The target was a DUF4440 domain-containing protein from Rhodobacterales: MRDEAALWDLEERFWTGGLDGARAATAQDAVMIFPYPEGILQGGEIWERLKRKTPWRSVEMTGRSLRRRGDLAVLAYRVSAEKAAAPILTALCASAYLRDNGTWIRMSHQQTPVS

The starting binder was a 71-residue miniprotein: GTVRMTSEEARELALALARRELRRRGIDPEEIKEVTVRLYNEGGVEFRIVRFRDARGRVLVQIRLPAIVPV

Here is the predicted structure of the unmutated complex.
Amino acid sequence: MRDEAALWDLEERFWTGGLDGARAATAQDAVMIFPYPEGILQGGEIWERLKRKTPWRSVEMTGRSLRRRGDLAVLAYRVSAEKAAAPILTALCASAYLRDNGTWIRMSHQQTPVS
Amino acid sequence: GTVRMTSEEARELALALARRELRRRGIDPEEIKEVTVRLYNEGGVEFRIVRFRDARGRVLVQIRLPAIVPV
């Protein structure tokens, strides 16, 4: 229960917490998959992307599902994210976290647009 | 100090407030069929809007809560 709420809070902060918020809970060697044409990014490419992007102003995560096996946690959800001067992003998302030394660290994230 | 209210905590608090508001308006709180929580970050000020909808998707009531609260 406590870990579950903490994981969802970390995921929410990924969207709205700016570069520092997202990076603080993401492994330096993480892999992420963003909508075409950005595609698969890893490590430093992720951070360079985050530096260039306008921050999300609002986020809603629905249809949430969490599965945990020991120190592995997988979150899946539908996102609706909004920012200035851009269409709303609607996507199915998944993030995998690994617990290391009592801290949950995002190892992967994927966004699959639905429209 | 401050603490960050989670989406789950916001949902629980907002539900209590929403049920009270609907009863005051003479609306059966059981009309609530869907609850969504949206986090906003406007210029570093974070807040949540919790929306309560009926079976047809109409918003019955919405509650705004700060995301960061003093303790």

The site on the target combined a helix, carrying Asp9, Glu12, Arg13 and Thr16, with a strand running from Arg57 to Thr62. The binder's second strand paired with that strand through backbone hydrogen bonds, while binder arginines met the acidic side chains nearby. All structures and outcomes here were computed, not measured. Each variant carried binder mutations made on the incumbent, the best design so far, and was compared with it.

The first variant combined Val37Tyr, Arg38Gln and Asn41Gln on the binder's second strand. Val37 had grazed the target strand, Arg38 had formed a salt bridge with target Glu60 and hydrogen bonds with Ser58 and Ser80, and Asn41 had bonded to the target backbone at Thr16 and Arg57. Probably, these mutations left the binder holding the target far less tightly. No reliable pose emerged. Losing Arg38's charge and reach was a plausible cause, though not an isolated one.

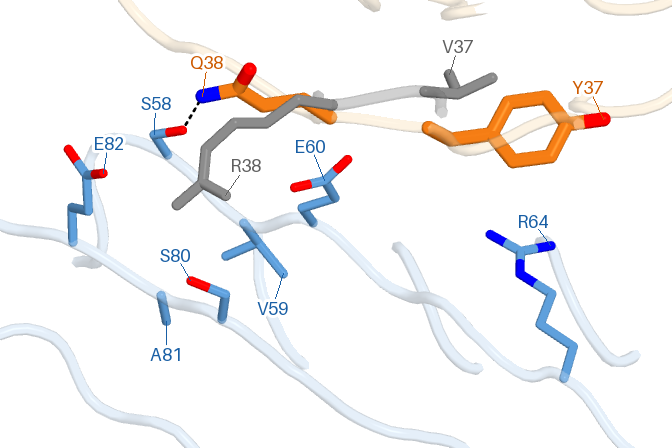
Arg38Gln and Val37Tyr near target Ser58, Val59, Glu60 and Ser80, with old side chains gray, new ones orange and target residues blue. Each close-up shows one of several predicted models, with close polar atoms joined by dashes; the description keeps to bonds found in a majority of the models.

Val37His changed only the valine that skimmed target Val59, Glu60 and Met61. When it was modeled, the complex was about as stable as before, and the incumbent stayed. His37 gained a backbone hydrogen bond with target Glu60, while binder Arg4 lost its salt bridge to target Glu12, so the changes may have offset each other.

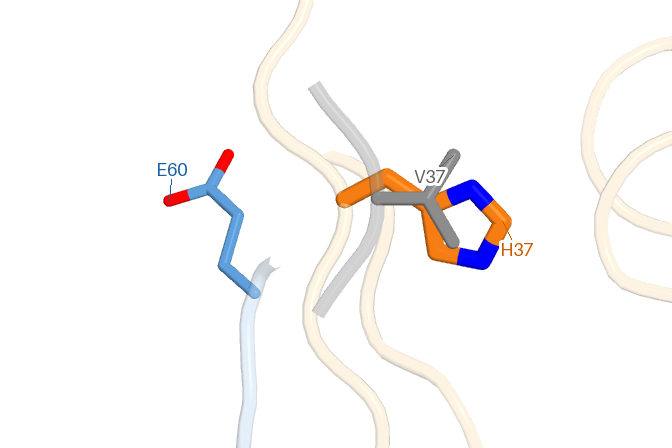
Val37His beside target Glu60.

Ser7Trp and Glu46Tyr came next. Ser7, on the binder's first helix, had brushed target Glu12 and Arg64, and Glu46, on its third strand, had brushed target Thr16. The pair was flagged as probably indistinguishable from the incumbent and was dropped. Trp7 rested against target Trp8 and Arg64, and Tyr46 bonded to the backbone of target Thr16, but binder Arg4 again lost target Glu12. Added contacts did not guarantee a predicted gain.

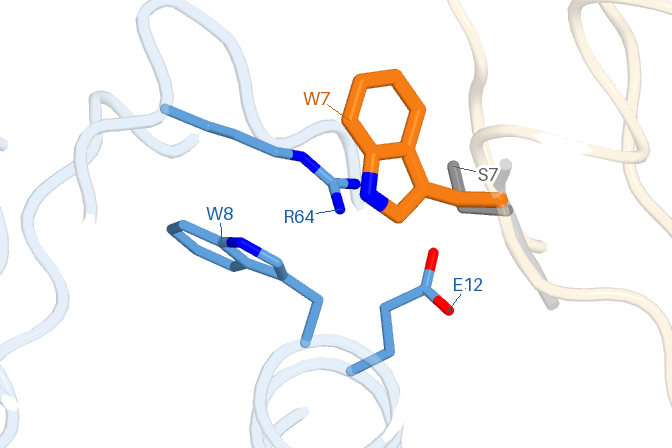
Ser7Trp with target Trp8, Glu12 and Arg64.

Leu39Phe altered a second-strand residue that lay against target Glu12 and Thr16 and shared a backbone hydrogen bond with target Val59. It probably tightened binding, and this variant became the incumbent. Phe39 kept those contacts and also packed against Val59, although binder Arg4 lost its bridge to target Glu12. The broader ring seemed to fill the space between the target's helix and strand better.

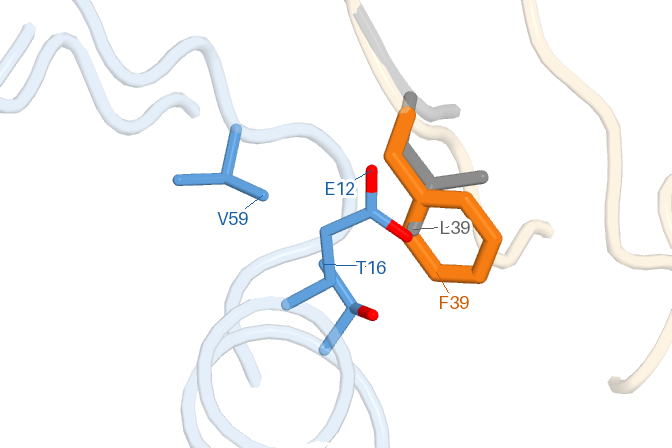
Leu39Phe among target Glu12, Thr16 and Val59.

Arg11Lys, Arg38Tyr and Arg48Gln replaced three binder arginines. Arg11 had sat near the like-charged target Arg64, Arg38 had engaged target Ser58, Glu60 and Ser80, and Arg48, on the third strand, had bridged target Asp9 and Glu12. In the model, the complex was greatly destabilized. The binder could not be placed with confidence, perhaps because neutral residues at 38 and 48 left acids on both halves of the site without their partners.

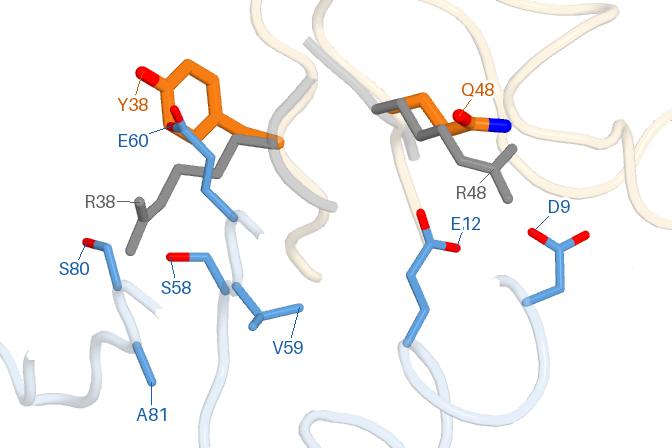
Arg38Tyr and Arg48Gln laid onto the incumbent's pose, near target Asp9, Glu12, Ser58, Glu60 and Ser80.

Thr36His and Phe39Arg changed a second-strand threonine resting on target Glu60 and the ring lying against target Glu12, Thr16 and Val59. This variant registered as probably looser than the incumbent. His36 hardly reached Glu60. Arg39 formed salt bridges with target Asp9 and Glu12 and a hydrogen bond with Thr16, but also approached the positive target Arg13. Repulsion and lost packing may have outweighed the new bridges.

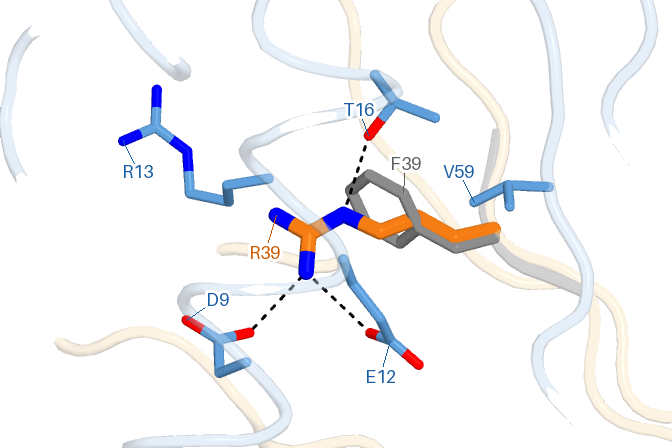
Phe39Arg with target Asp9, Glu12, Arg13, Thr16 and Val59.

Val37Ile, Phe39Trp and Arg48Ala were tried together. Val37 had only skimmed the target strand, whereas Phe39 had packed between target helix and strand, and Arg48 had paired with target Asp9 and Glu12. Binding probably became much weaker, and no dependable pose was found. Alanine could not replace the salt bridges, and tryptophan may have been too bulky, but their effects could not be separated.

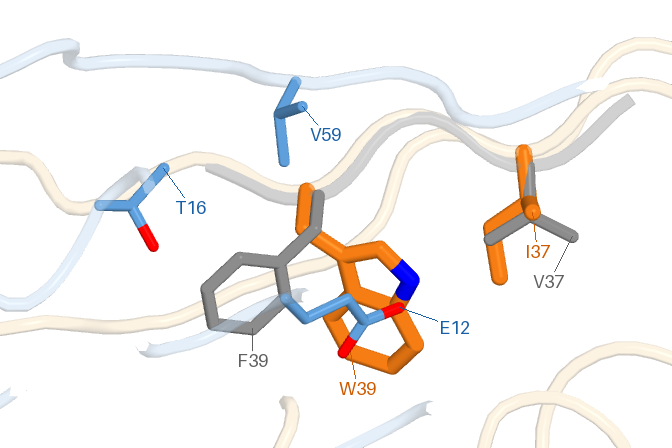
Phe39Trp and Val37Ile laid onto the incumbent's pose, near target Glu12, Thr16 and Val59.

Asn41Trp replaced a residue that touched target Thr16, hydrogen-bonded to its backbone and paired with the backbone of target Arg57. When it was modeled, the complex's stability was essentially unaffected, so Asn41 stayed. Trp41 kept only the Arg57 bond, and some contacts elsewhere lapsed, including binder Arg48's bridge to target Asp9. Position 41 seemed to contribute mainly through its backbone.

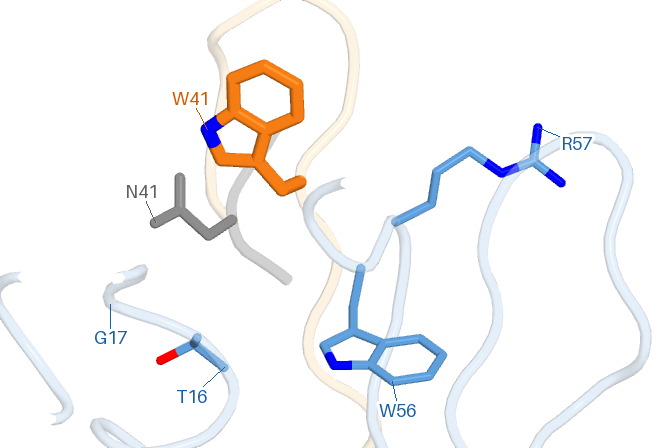
Asn41Trp near target Thr16, Gly17, Trp56 and Arg57.

Met5Gln and Arg48Ser changed a loop residue that grazed target Asp9 and the arginine bridging target Asp9 and Glu12. The pair was flagged as probably far looser than the incumbent. With no trustworthy pose to inspect, suspicion fell on Arg48Ser, since serine is short and uncharged and Met5 had made so little contact.

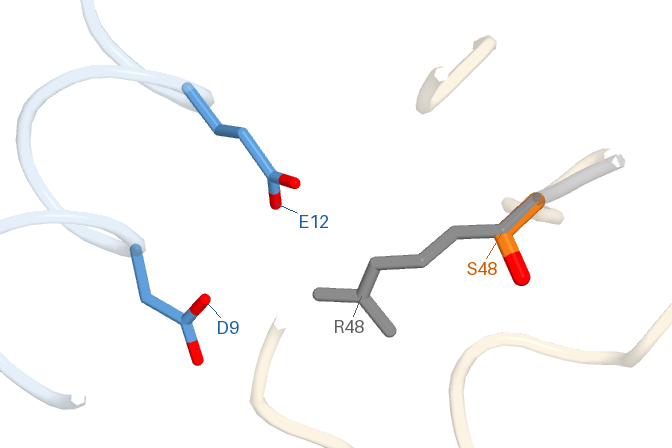
Arg48Ser laid onto the incumbent's pose, beside target Asp9 and Glu12.

Phe39Arg was then made alone, removing the ring from target Glu12, Thr16 and Val59. Probably, it left the binder gripping far less tightly. Arg39 again bridged target Asp9 and Glu12, came close to target Arg13 and gave up the packing against Val59. Position 39 apparently needed packing more than charge, despite the neighboring acids. The contacts did not explain why the penalty had been milder alongside Thr36His.

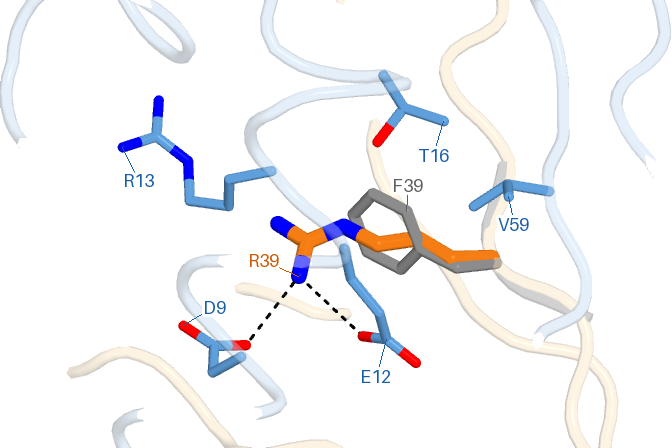
Phe39Arg among target Asp9, Glu12, Arg13, Thr16 and Val59.

Ser7Asp and Phe39Ser altered a serine lightly touching target Asp9 and Glu12 and the same ring between target helix and strand. The modeled complex was strongly destabilized, and its arrangement was uncertain. Ser39 presumably left a gap, while Asp7 may have brought negative charge too near the target's acids.

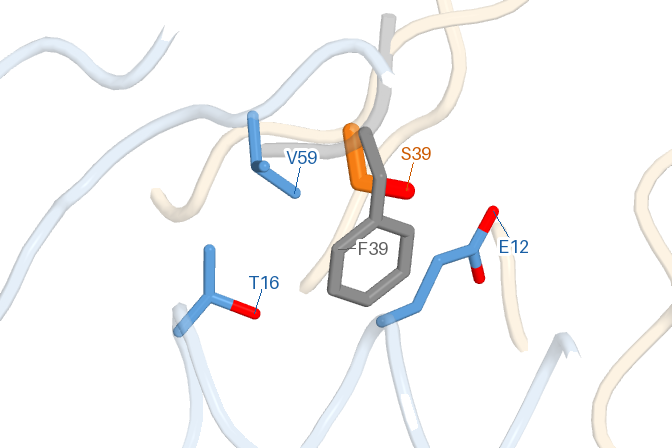
Phe39Ser laid onto the incumbent's pose, with target Glu12, Thr16 and Val59.

Arg48Phe, on its own, replaced the binder's partner for target Asp9 and Glu12. It came out as probably looser than the incumbent. Phe48 made only glancing contact with Glu12, and a new salt bridge from binder Glu46 to target Arg13 evidently did not compensate. This was the cleanest evidence that the acidic patch favored a positive side chain at 48.

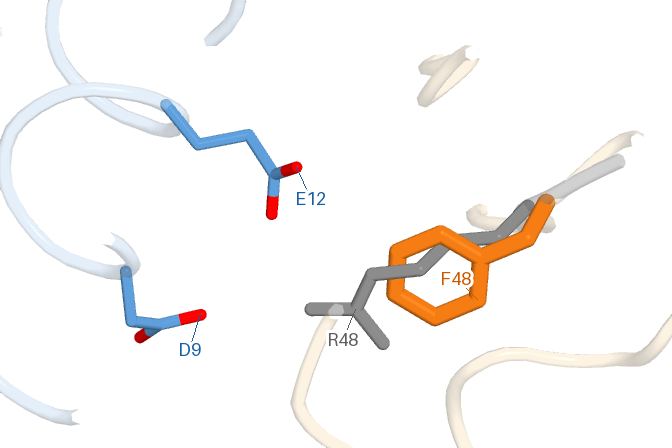
Arg48Phe beside target Asp9 and Glu12.

Glu8Trp and Phe39Tyr followed. Glu8, on the binder's first helix, had scarcely reached target Ala5, while Phe39 had lain against target Glu12, Thr16 and Val59. Together they probably strengthened binding, and the variant became the incumbent. Binder Trp8 settled against target Ala5, and Tyr39 retained the packing on target Thr16 and the backbone bond to Val59. Several other contacts disappeared, including binder Arg48's bridge to target Asp9. Extra packing at 8 or a polar tip on the ring might have helped, but neither was tested alone.

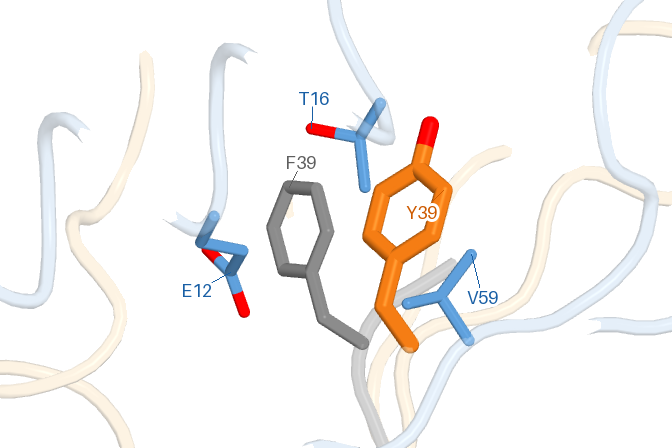
Phe39Tyr with target Glu12, Thr16 and Val59.

Thr6Asn, Arg38Trp and Tyr39Gln changed a loop residue resting on target Asp9, the arginine holding target Ser58, Glu60 and Ser80, and the ring on target Thr16. When they were modeled, the complex was severely destabilized. No credible pose remained, plausibly because adjacent strand positions lost a salt bridge and aromatic packing at once.

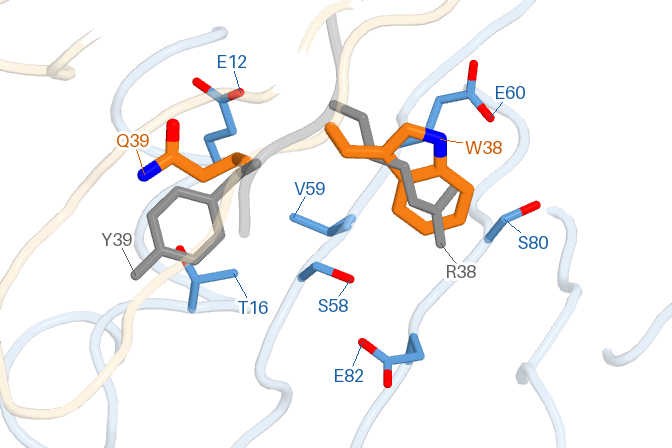
Arg38Trp and Tyr39Gln near target Glu12, Thr16, Ser58, Glu60 and Ser80.

Val3Arg, Trp8Glu and Arg24Ala came as a set. Neither Val3, on the binder's first strand, nor Arg24, on its first helix, had touched the target consistently, while binder Trp8 had leaned on target Ala5. The set was flagged as probably tighter than the incumbent and replaced it. The restored Glu8 now packed against Ala5 and formed a salt bridge with target Arg64, and binder Thr36 gained a hydrogen bond to target Glu60 and packing on Thr62. The new charge pair offered a possible explanation, although Arg3 and Ala24, still without lasting contacts, could have acted indirectly.

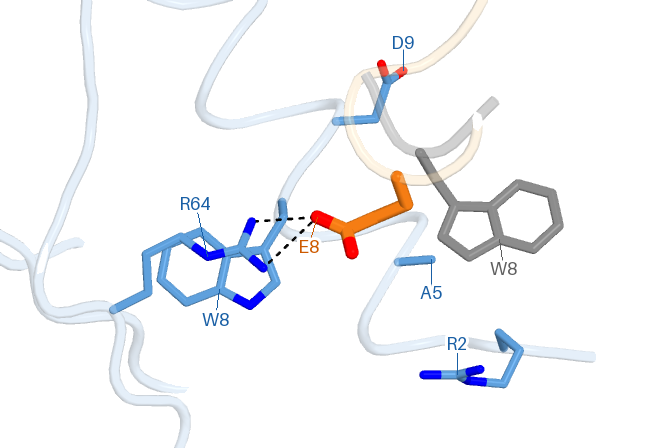
Binder Trp8Glu near target Ala5, Trp8, Asp9 and Arg64.

Glu34Asp and Arg48Phe changed a second-strand residue with no persistent target contact and the arginine paired with target Glu12. Probably, they left the binder much more weakly attached, and the incumbent stayed. The pose could not be predicted reliably. Losing the salt bridge was the likely cause, as before, though the larger penalty could have reflected Asp34 or the changed background.

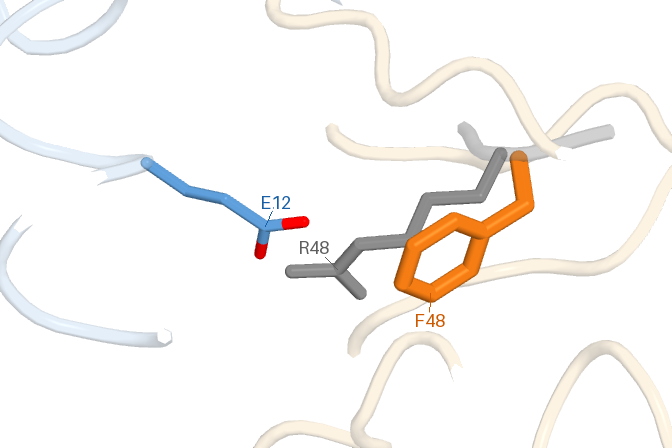
Arg48Phe beside target Glu12.

The best design overall therefore carried Val3Arg, Arg24Ala and Leu39Tyr relative to the start, and was predicted to bind far better, with a confidently modeled interface: GTRRMTSEEARELALALARRELRARGIDPEEIKEVTVRYYNEGGVEFRIVRFRDARGRVLVQIRLPAIVPV

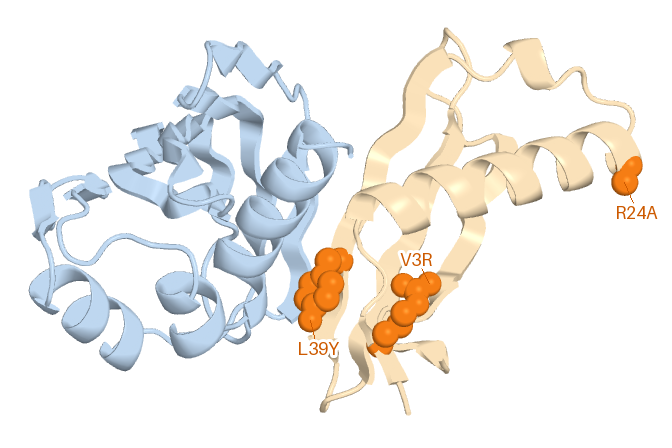
The final complex, with the target pale blue, the binder pale orange and the side chains changed by Val3Arg, Arg24Ala and Leu39Tyr as orange spheres.

For this target, the predictions favored a binder strand whose backbone paired with target Val59 and Arg57 at binder positions 39 and 41. At 39 they favored phenylalanine or tyrosine lying against target Thr16. They also favored arginine at 48 facing target Glu12, and arginine at 38 spanning target Ser58, Glu60 and Ser80, although Arg38 was only ever replaced alongside other residues. Binder Glu8 opposite target Arg64 and binder Thr36 beside target Glu60 were plausible supports, while histidine at 37 and tryptophan at 41 were tolerated without benefit. The predictions argued most directly against arginine at 39 and against removing the charge at 48. On the weaker evidence of combined mutations, they also discouraged neutral residues at 38 and serine, glutamine or tryptophan at 39.